Side-chain substitutions in a minibinder against a TilS substrate-binding domain

The target is a TilS substrate-binding domain-containing protein from Saccharomonospora, possibly a single domain of it: AARARDGADLLVGVLEPAQAPVRRRVLRRWLLDAGIGDLTDGHLRSVDALVGRWRGQGGVFLPGGVEAYRSRDKLALNFRQSTTGGG

The starting design is a 90-residue minibinder: MSSLEDEIDEFLYSFVVALSALREYIEENKNREEWERALREFAREFKAEAEELLRELDEEDSELKREFREDLPFVERQIRELLEAFKRRQ

The predicted pose of the binder on its target:
């Protein structure tokens, strides 16, 4: 069976020591390269909170049915929408 | 012609991705000469890209150049800390 893979994961430990403006630039490019359009400052602040204000919160829902989330020390993307059913 | 701001974003993103991969490689690879060489090549390549971006910014936009110069200490610190972590493990 073929293995499904998400886009590139980001190590939180590499991002965490960066200043917030640097983290925002990295996160913006990461999400754009994954094909997510219509990003707002609010989306970026919410995703950045997974790094800078981590409290064990759930993932961030983004345009296009994508979820950005933190698992252990990595940020990752979930591209599968719950509405696609047999996916 | 692409936006220089997009190029800076791509540079920083590429750096974070490559650094993450290098950290995992170093943790799994016990051949010290191989991973030390990889680390030095990584640092050399990203410093060269940063210098090229700075030259392009000199010709276009001094405000964006100043912002990028404020981002470079993060890049250099991450490279230095990785090299020092290697030395501490000896």
């Amino acid at each position: 069976a073929a293995r499904a893979r998400d886009g590139a994961d980001l190590l939180v430990g590499v991002l965490e020591p960066a200043q917030a403006p640097v983290r925002r630039r990295v996160l913006r490019r990461w999400l754009l390269d994954a094909g997510i359009g219509d990003l707002t400052d609010g989306h970026l602040r919410s995703v950045d909170a997974l790094v800078g204000r981590w409290r064990g919160q759930g993932g961030v829902f983004l345009p296009g049915g994508v979820e950005a989330y933190r698992s252990r020390d990595k940020l990752a993307l979930n591209f599968r929408q719950s509405t696609t059913g047999g996916g | 012609m692409s936006s220089l701001e997009d190029e800076i974003d791509e540079f920083l993103y590429s750096f974070v991705v490559a650094l993450s991969a290098l950290r995992e490689y170093i943790e799994e690879n016990k051949n010290r000469e191989e991973w030390e060489r990889a680390l030095r090549e990584f640092a050399r390549e990203f410093k060269a890209e940063a210098e090229e971006l700075l030259r392009e910014l000199d010709e276009e936009d001094s405000e964006l150049k100043r912002e990028f110069r404020e981002d470079l200490p993060f890049v250099e610190r991450q490279i230095r800390e990785l090299l020092e972590a290697f030395k501490r493990r000896q």

The site combines a largely nonpolar surface, including target Leu11, Val14, Leu15, Ala18, Val22, Val26 and Trp30, with the charged Arg25, Arg28, Arg29 and Asp33. The binder presents its first helix, which carries positions 5 to 24, and its third, which carries positions 67 to 78. All structures and binding effects described here come from computation rather than measurement. Each mutant is made from, and compared with, the best design so far, called the incumbent.

1. L19V makes no appreciable difference to predicted complex formation. Binder Leu19 rests against target Val14, and the shorter valine keeps that contact, which suggests that either aliphatic side chain can serve. Elsewhere, the salt bridge from binder Asp71 to target Arg25 disappears without evident cost. The starting design remains the incumbent.

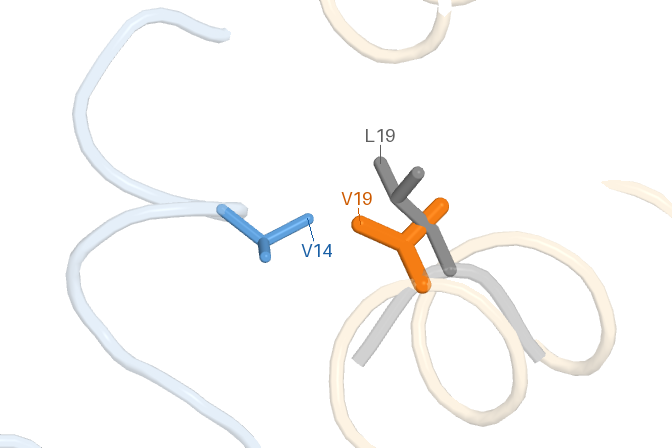
L19V beside target Val14, with the old side chain in gray, the new one in orange and the target in blue. Dashes in these pictures mark polar contacts in a single prediction; the text counts only contacts that most of the models share.

2. The affinity of the E24H mutant is estimated to be lower than the incumbent's. Binder Glu24 forms a salt bridge with target Lys74, whereas the histidine mutant cannot be placed reliably on the target. A mostly neutral imidazole is a poor partner for lysine, so the missing charge may be responsible. Glu24 stays.

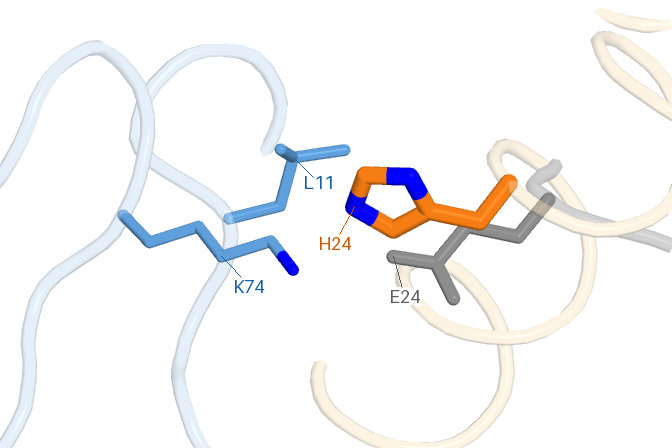
E24H with target Leu11 and Lys74.

3. E5L+V16A is predicted to be a worse binder than the incumbent. Binder Glu5 has no persistent contact, while Val16 nestles among target Val14, Leu15 and Val26. The mutant has no dependable bound arrangement. Alanine could leave that hydrophobic recess underfilled, but its effect cannot be separated from that of Leu5, and neither is adopted.

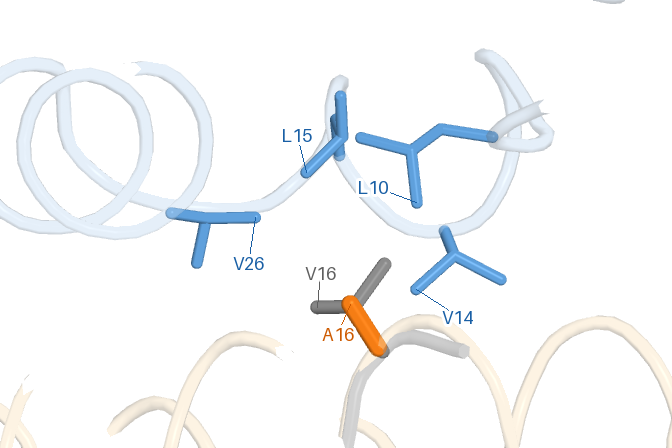
V16A with target Leu10, Val14, Leu15 and Val26.

4. For E67Y+F74S, the predicted outcome is a loss of affinity. Binder Glu67 pairs with target Arg25, and binder Phe74 covers target Ala18 and Val22. The substitutions remove a charge and an aromatic ring together, and the mutant's placement becomes uncertain. Either loss could matter, and both are discarded.

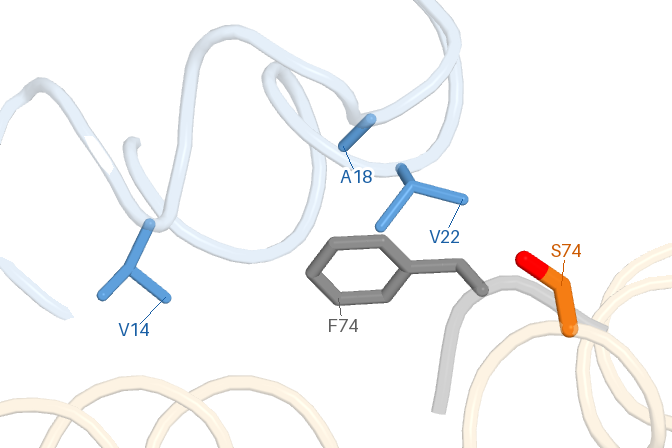
F74S with target Val14, Ala18 and Val22, the mutant being overlaid on the earlier design's pose.

5. E24S brings a loss in modelled complex formation. Serine has neither the reach nor the charge for glutamate's salt bridge to target Lys74, and no convincing complex emerges. Together with the histidine result, this suggests that the acid helps to position the starting design, so it is retained.

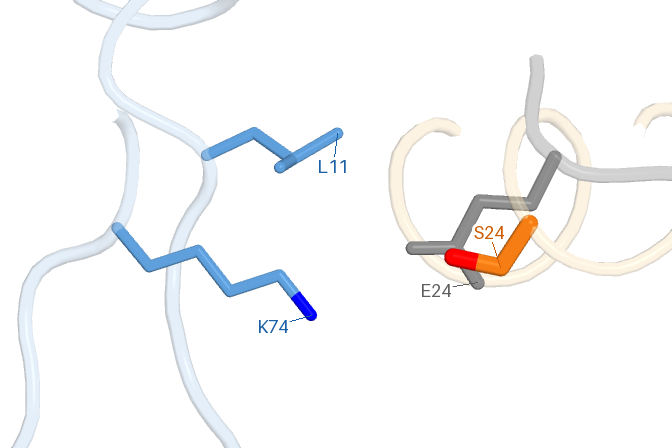
E24S with target Leu11 and Lys74.

6. The affinity of S20A+D71L is estimated to be close to the incumbent's. Binder Ala20 touches target Leu11 as serine does, and Leu71 keeps aspartate's contact with target Val22 but gives up its salt bridge to Arg25. Binder Glu10 loses both its bridge to target Arg29 and its unfavorable proximity to Asp33. The bridge from binder Glu24 to target Lys74 also goes, so that pairing is apparently not indispensable. Gains and losses may cancel, and the incumbent is unchanged.

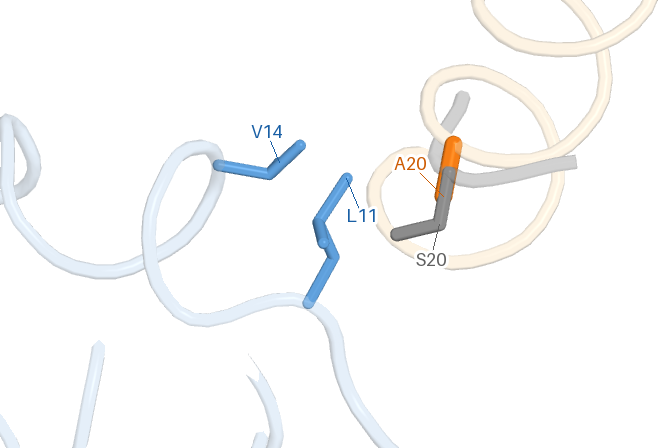
S20A with target Leu11 and Val14.

7. E5D+V17T is predicted to be a far better binder than the incumbent. Where binder Glu5 has no lasting partner, Asp5 engages target Arg25 through a salt bridge and a backbone hydrogen bond. Thr17, like the valine it replaces, only grazes target Leu10. Binder Ile8 now meets target Arg25, Leu12 reaches Val22, and Glu70 gains a backbone hydrogen bond with Gln19, although Asp71 loses its bridge to Arg25. The shorter acid may hold the arginine more snugly against the first helix, but neither substitution is tested alone, so the credit belongs to the pair. This mutant becomes the incumbent.

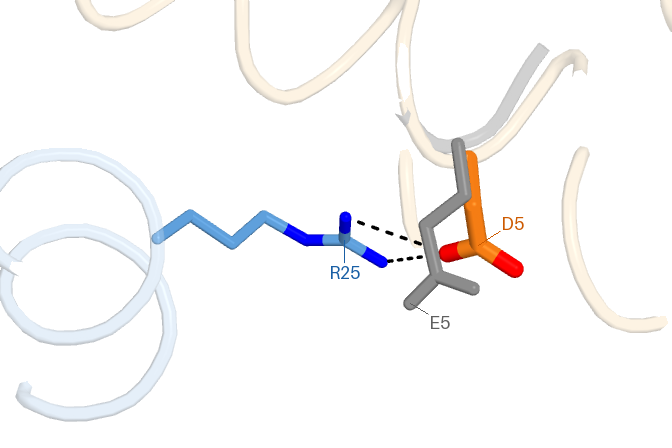
E5D beside target Arg25.

8. For D6Y, the predicted outcome is a gain of affinity. Binder Asp6, paired with target Arg29 in the starting design, only skims Arg28 in the incumbent. Tyrosine makes similarly marginal contact with target Leu32, and the hydrogen bond between binder Glu70 and target Gln19 is lost. These contacts do not explain the improvement. Tyr6 is carried forward.

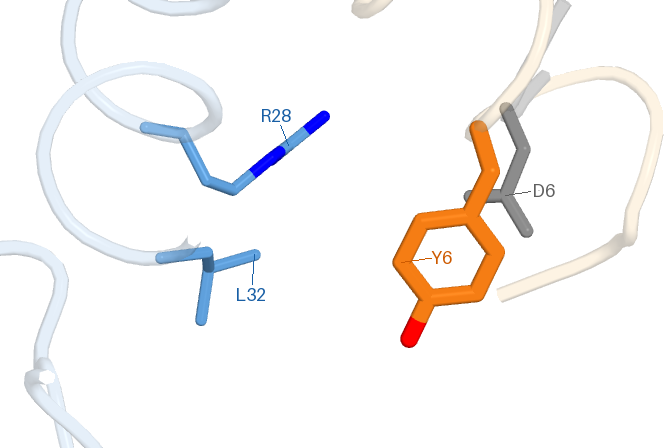
D6Y with target Arg28 and Leu32.

9. D71Y+F74L causes a large loss in predicted complex formation. Binder position 71 leaves target Val22 to lie against Pro21 and Arg25, hydrogen bonding to the latter. Leu74 touches target Gln19 and Val22, whereas phenylalanine spans Pro17, Ala18 and Val22. The binder shifts, bringing Asp5 into a salt bridge with target Arg28, Tyr13 to Val26 and Thr17 to Ala4. It also separates binder Tyr13 from target Leu10, Val16 from Leu15 and Leu19 from Val14. The new contacts seem not to repay the disturbed hydrophobic fit, and the pair is rejected.

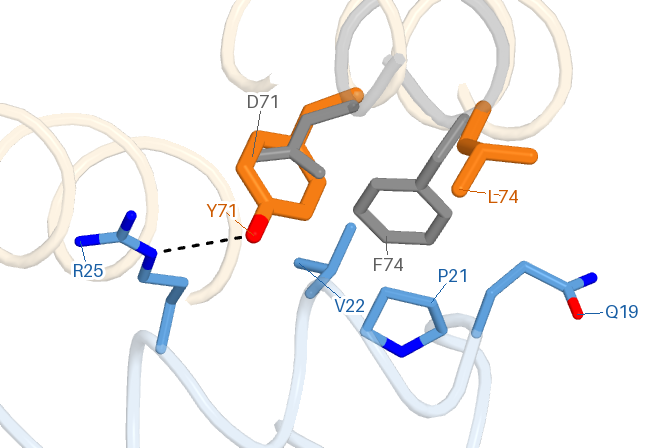
D71Y+F74L with target Gln19, Pro21, Val22 and Arg25, the old binder being overlaid on the new pose.

10. The affinity of the S20A mutant is estimated to be higher than the incumbent's. Binder Ser20 contacts target Leu11, while alanine contacts Val14 as well; binder Tyr13 loses touch with target Leu10. A methyl group plausibly suits this nonpolar patch better than a hydroxyl, and alanine also favors helix formation. Its earlier neutral showing may reflect the accompanying D71L or the different background. Ala20 joins the incumbent.

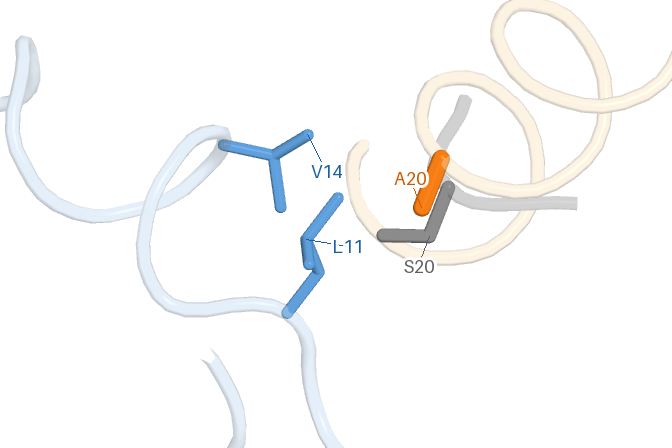
S20A against target Leu11 and Val14.

11. T17D is predicted to be a much worse binder than the incumbent. Binder Thr17 brushes target Leu10, whereas aspartate lies against target Arg5 without forming a salt bridge. An unpaired charge near a nonpolar surface may be costly to desolvate, a penalty that valine and threonine would both avoid. Thr17 stays.

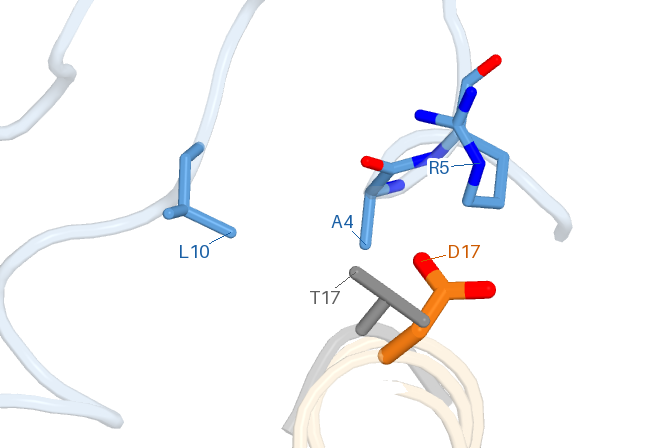
T17D with target Ala4, Arg5 and Leu10.

12. For T17D+F74S, the predicted outcome is a large loss of affinity. The binder gives up threonine's light contact with target Leu10 and the ring that covers target Pro17, Ala18 and Val22, and no reliable complex is obtained. Since T17D is already very damaging alone, this mutant says little about the serine. Neither substitution is kept.

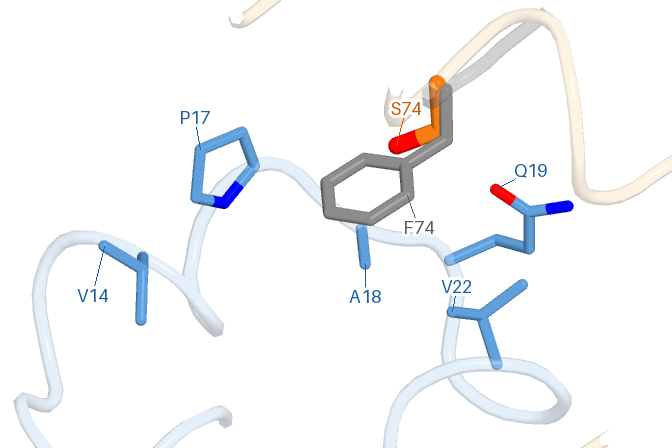
F74S with target Val14, Pro17, Ala18, Gln19 and Val22, the mutant being overlaid on the earlier design's pose.

13. Q78H produces a large loss in computed complex formation. Binder Gln78 lies against target Pro17. Histidine keeps that contact, reaches target Val14 and hydrogen bonds to its backbone, and binder Tyr13 regains target Leu10. However, binder Phe74 loses contact with Pro17. The rigid imidazole may interfere with the neighboring phenylalanine, although the contacts hardly account for so large a decline. Gln78 is retained.

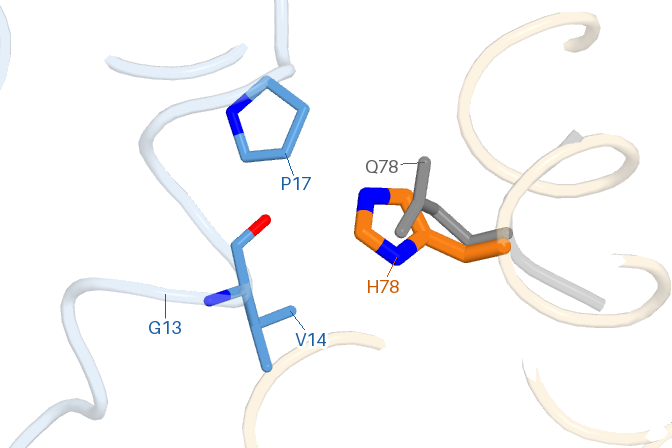
Q78H with target Gly13, Val14 and Pro17.

14. The affinity of the F74S mutant is estimated to be far below the incumbent's. Without the binder's phenyl ring over target Pro17, Ala18 and Val22, the bound position becomes uncertain. The serine is thus harmful by itself, probably because a small polar group cannot cover this patch. A need for a broad hydrophobic side chain would also fit the decline of each double mutant altered here, including the one with leucine. Phe74 stays.

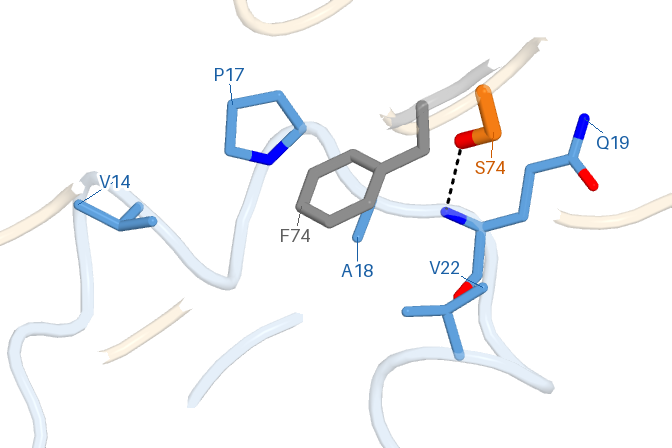
F74S with target Val14, Pro17, Ala18, Gln19 and Val22.

15. Y13I is predicted to be a far worse binder than the incumbent. Binder Tyr13 lies against target Arg29 and Trp30, both good partners for an aromatic ring. Isoleucine is hydrophobic but shorter and lacks a flat face, and the mutant finds no well-defined position on the target. Ring shape and reach therefore appear to matter, and the tyrosine is kept.

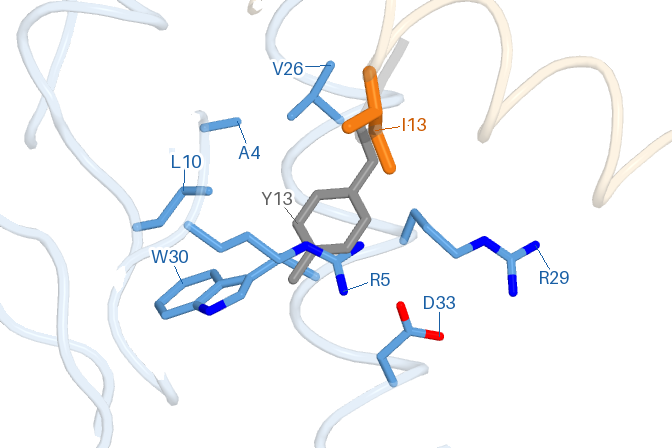
Y13I with surrounding target residues, including Val26, Arg29, Trp30 and Asp33.

16. For D71L+Q78H, the predicted outcome is a large loss of affinity. Binder Leu71 touches target Val22 just as aspartate does, while His78 replaces glutamine's contact with target Pro17 by a faint approach to Val14 and Pro17. Binder Asp5 gains a salt bridge to target Arg28. Q78H alone causes a large decline, so the leucine need not be at fault, but it provides no rescue. The incumbent stands.

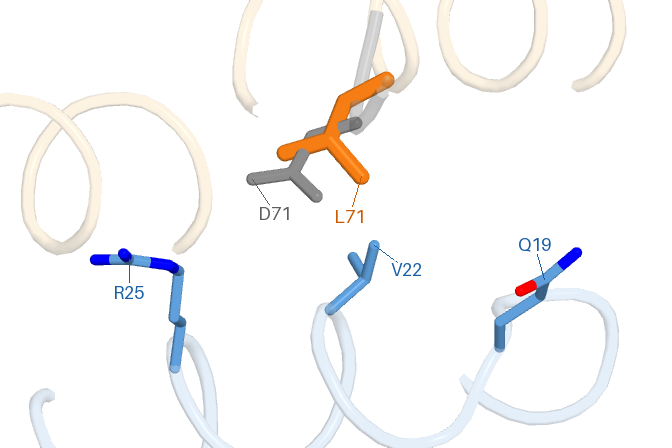
D71L with target Gln19, Val22 and Arg25.

17. V16W leads to a large loss in predicted complex formation. Binder Val16 fits between target Val14 and Val26, and with tryptophan there is no credible bound arrangement. The indole is probably too bulky for this recess. Alongside the earlier, less conclusive alanine double mutant, this points to a preference for intermediate size. Val16 is retained.

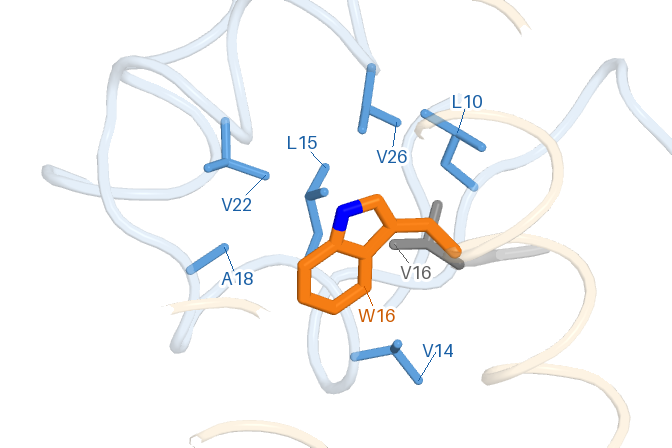
V16W with surrounding target residues, including Val14, Leu15, Val22 and Val26.

The best design overall carries E5D+D6Y+V17T+S20A. It has a confidently modelled interface and is predicted to bind far better than the starting design.

Its sequence is: MSSLDYEIDEFLYSFVTALAALREYIEENKNREEWERALREFAREFKAEAEELLRELDEEDSELKREFREDLPFVERQIRELLEAFKRRQ

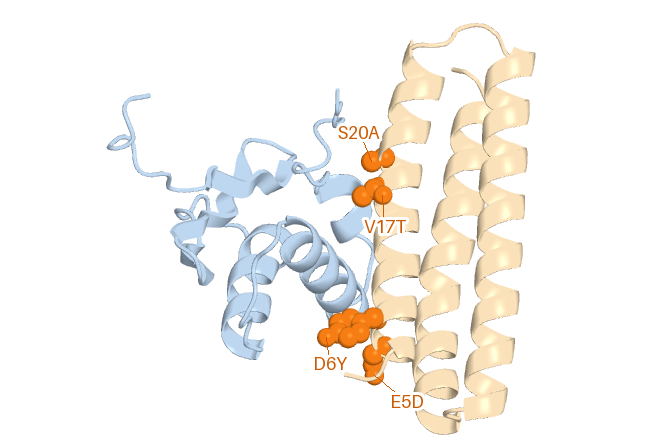
The whole final complex, with the target in pale blue, the binder in pale orange and the side chains that differ from the start as orange spheres.

For this target, the predictions favor a closely fitted hydrophobic face bordered by acids. The binder needs aromatic rings at position 13, against target Arg29 and Trp30, and at position 74, over Pro17, Ala18 and Val22. Between target Val14 and Val26, binder position 16 suits a compact aliphatic residue such as valine. Alanine is preferred to serine at position 20, facing target Leu11 and Val14, while position 19 accepts leucine or valine in the starting design.

Target Arg25 is the polar focus, forming salt bridges with binder Asp5, Asp9 and Glu67 and lying against Ile8 and Leu12. The predictions favor Asp5 with Thr17 as a pair, tyrosine at position 6 for reasons that remain unclear, and glutamine at position 78 beside target Pro17. Glu24 is also worth keeping, although its bridge to target Lys74 is absent from the final interface. They argue against removing either aromatic anchor, crowding position 16, or placing aspartate at position 17 or histidine at position 78, even where a substitution offers new contacts.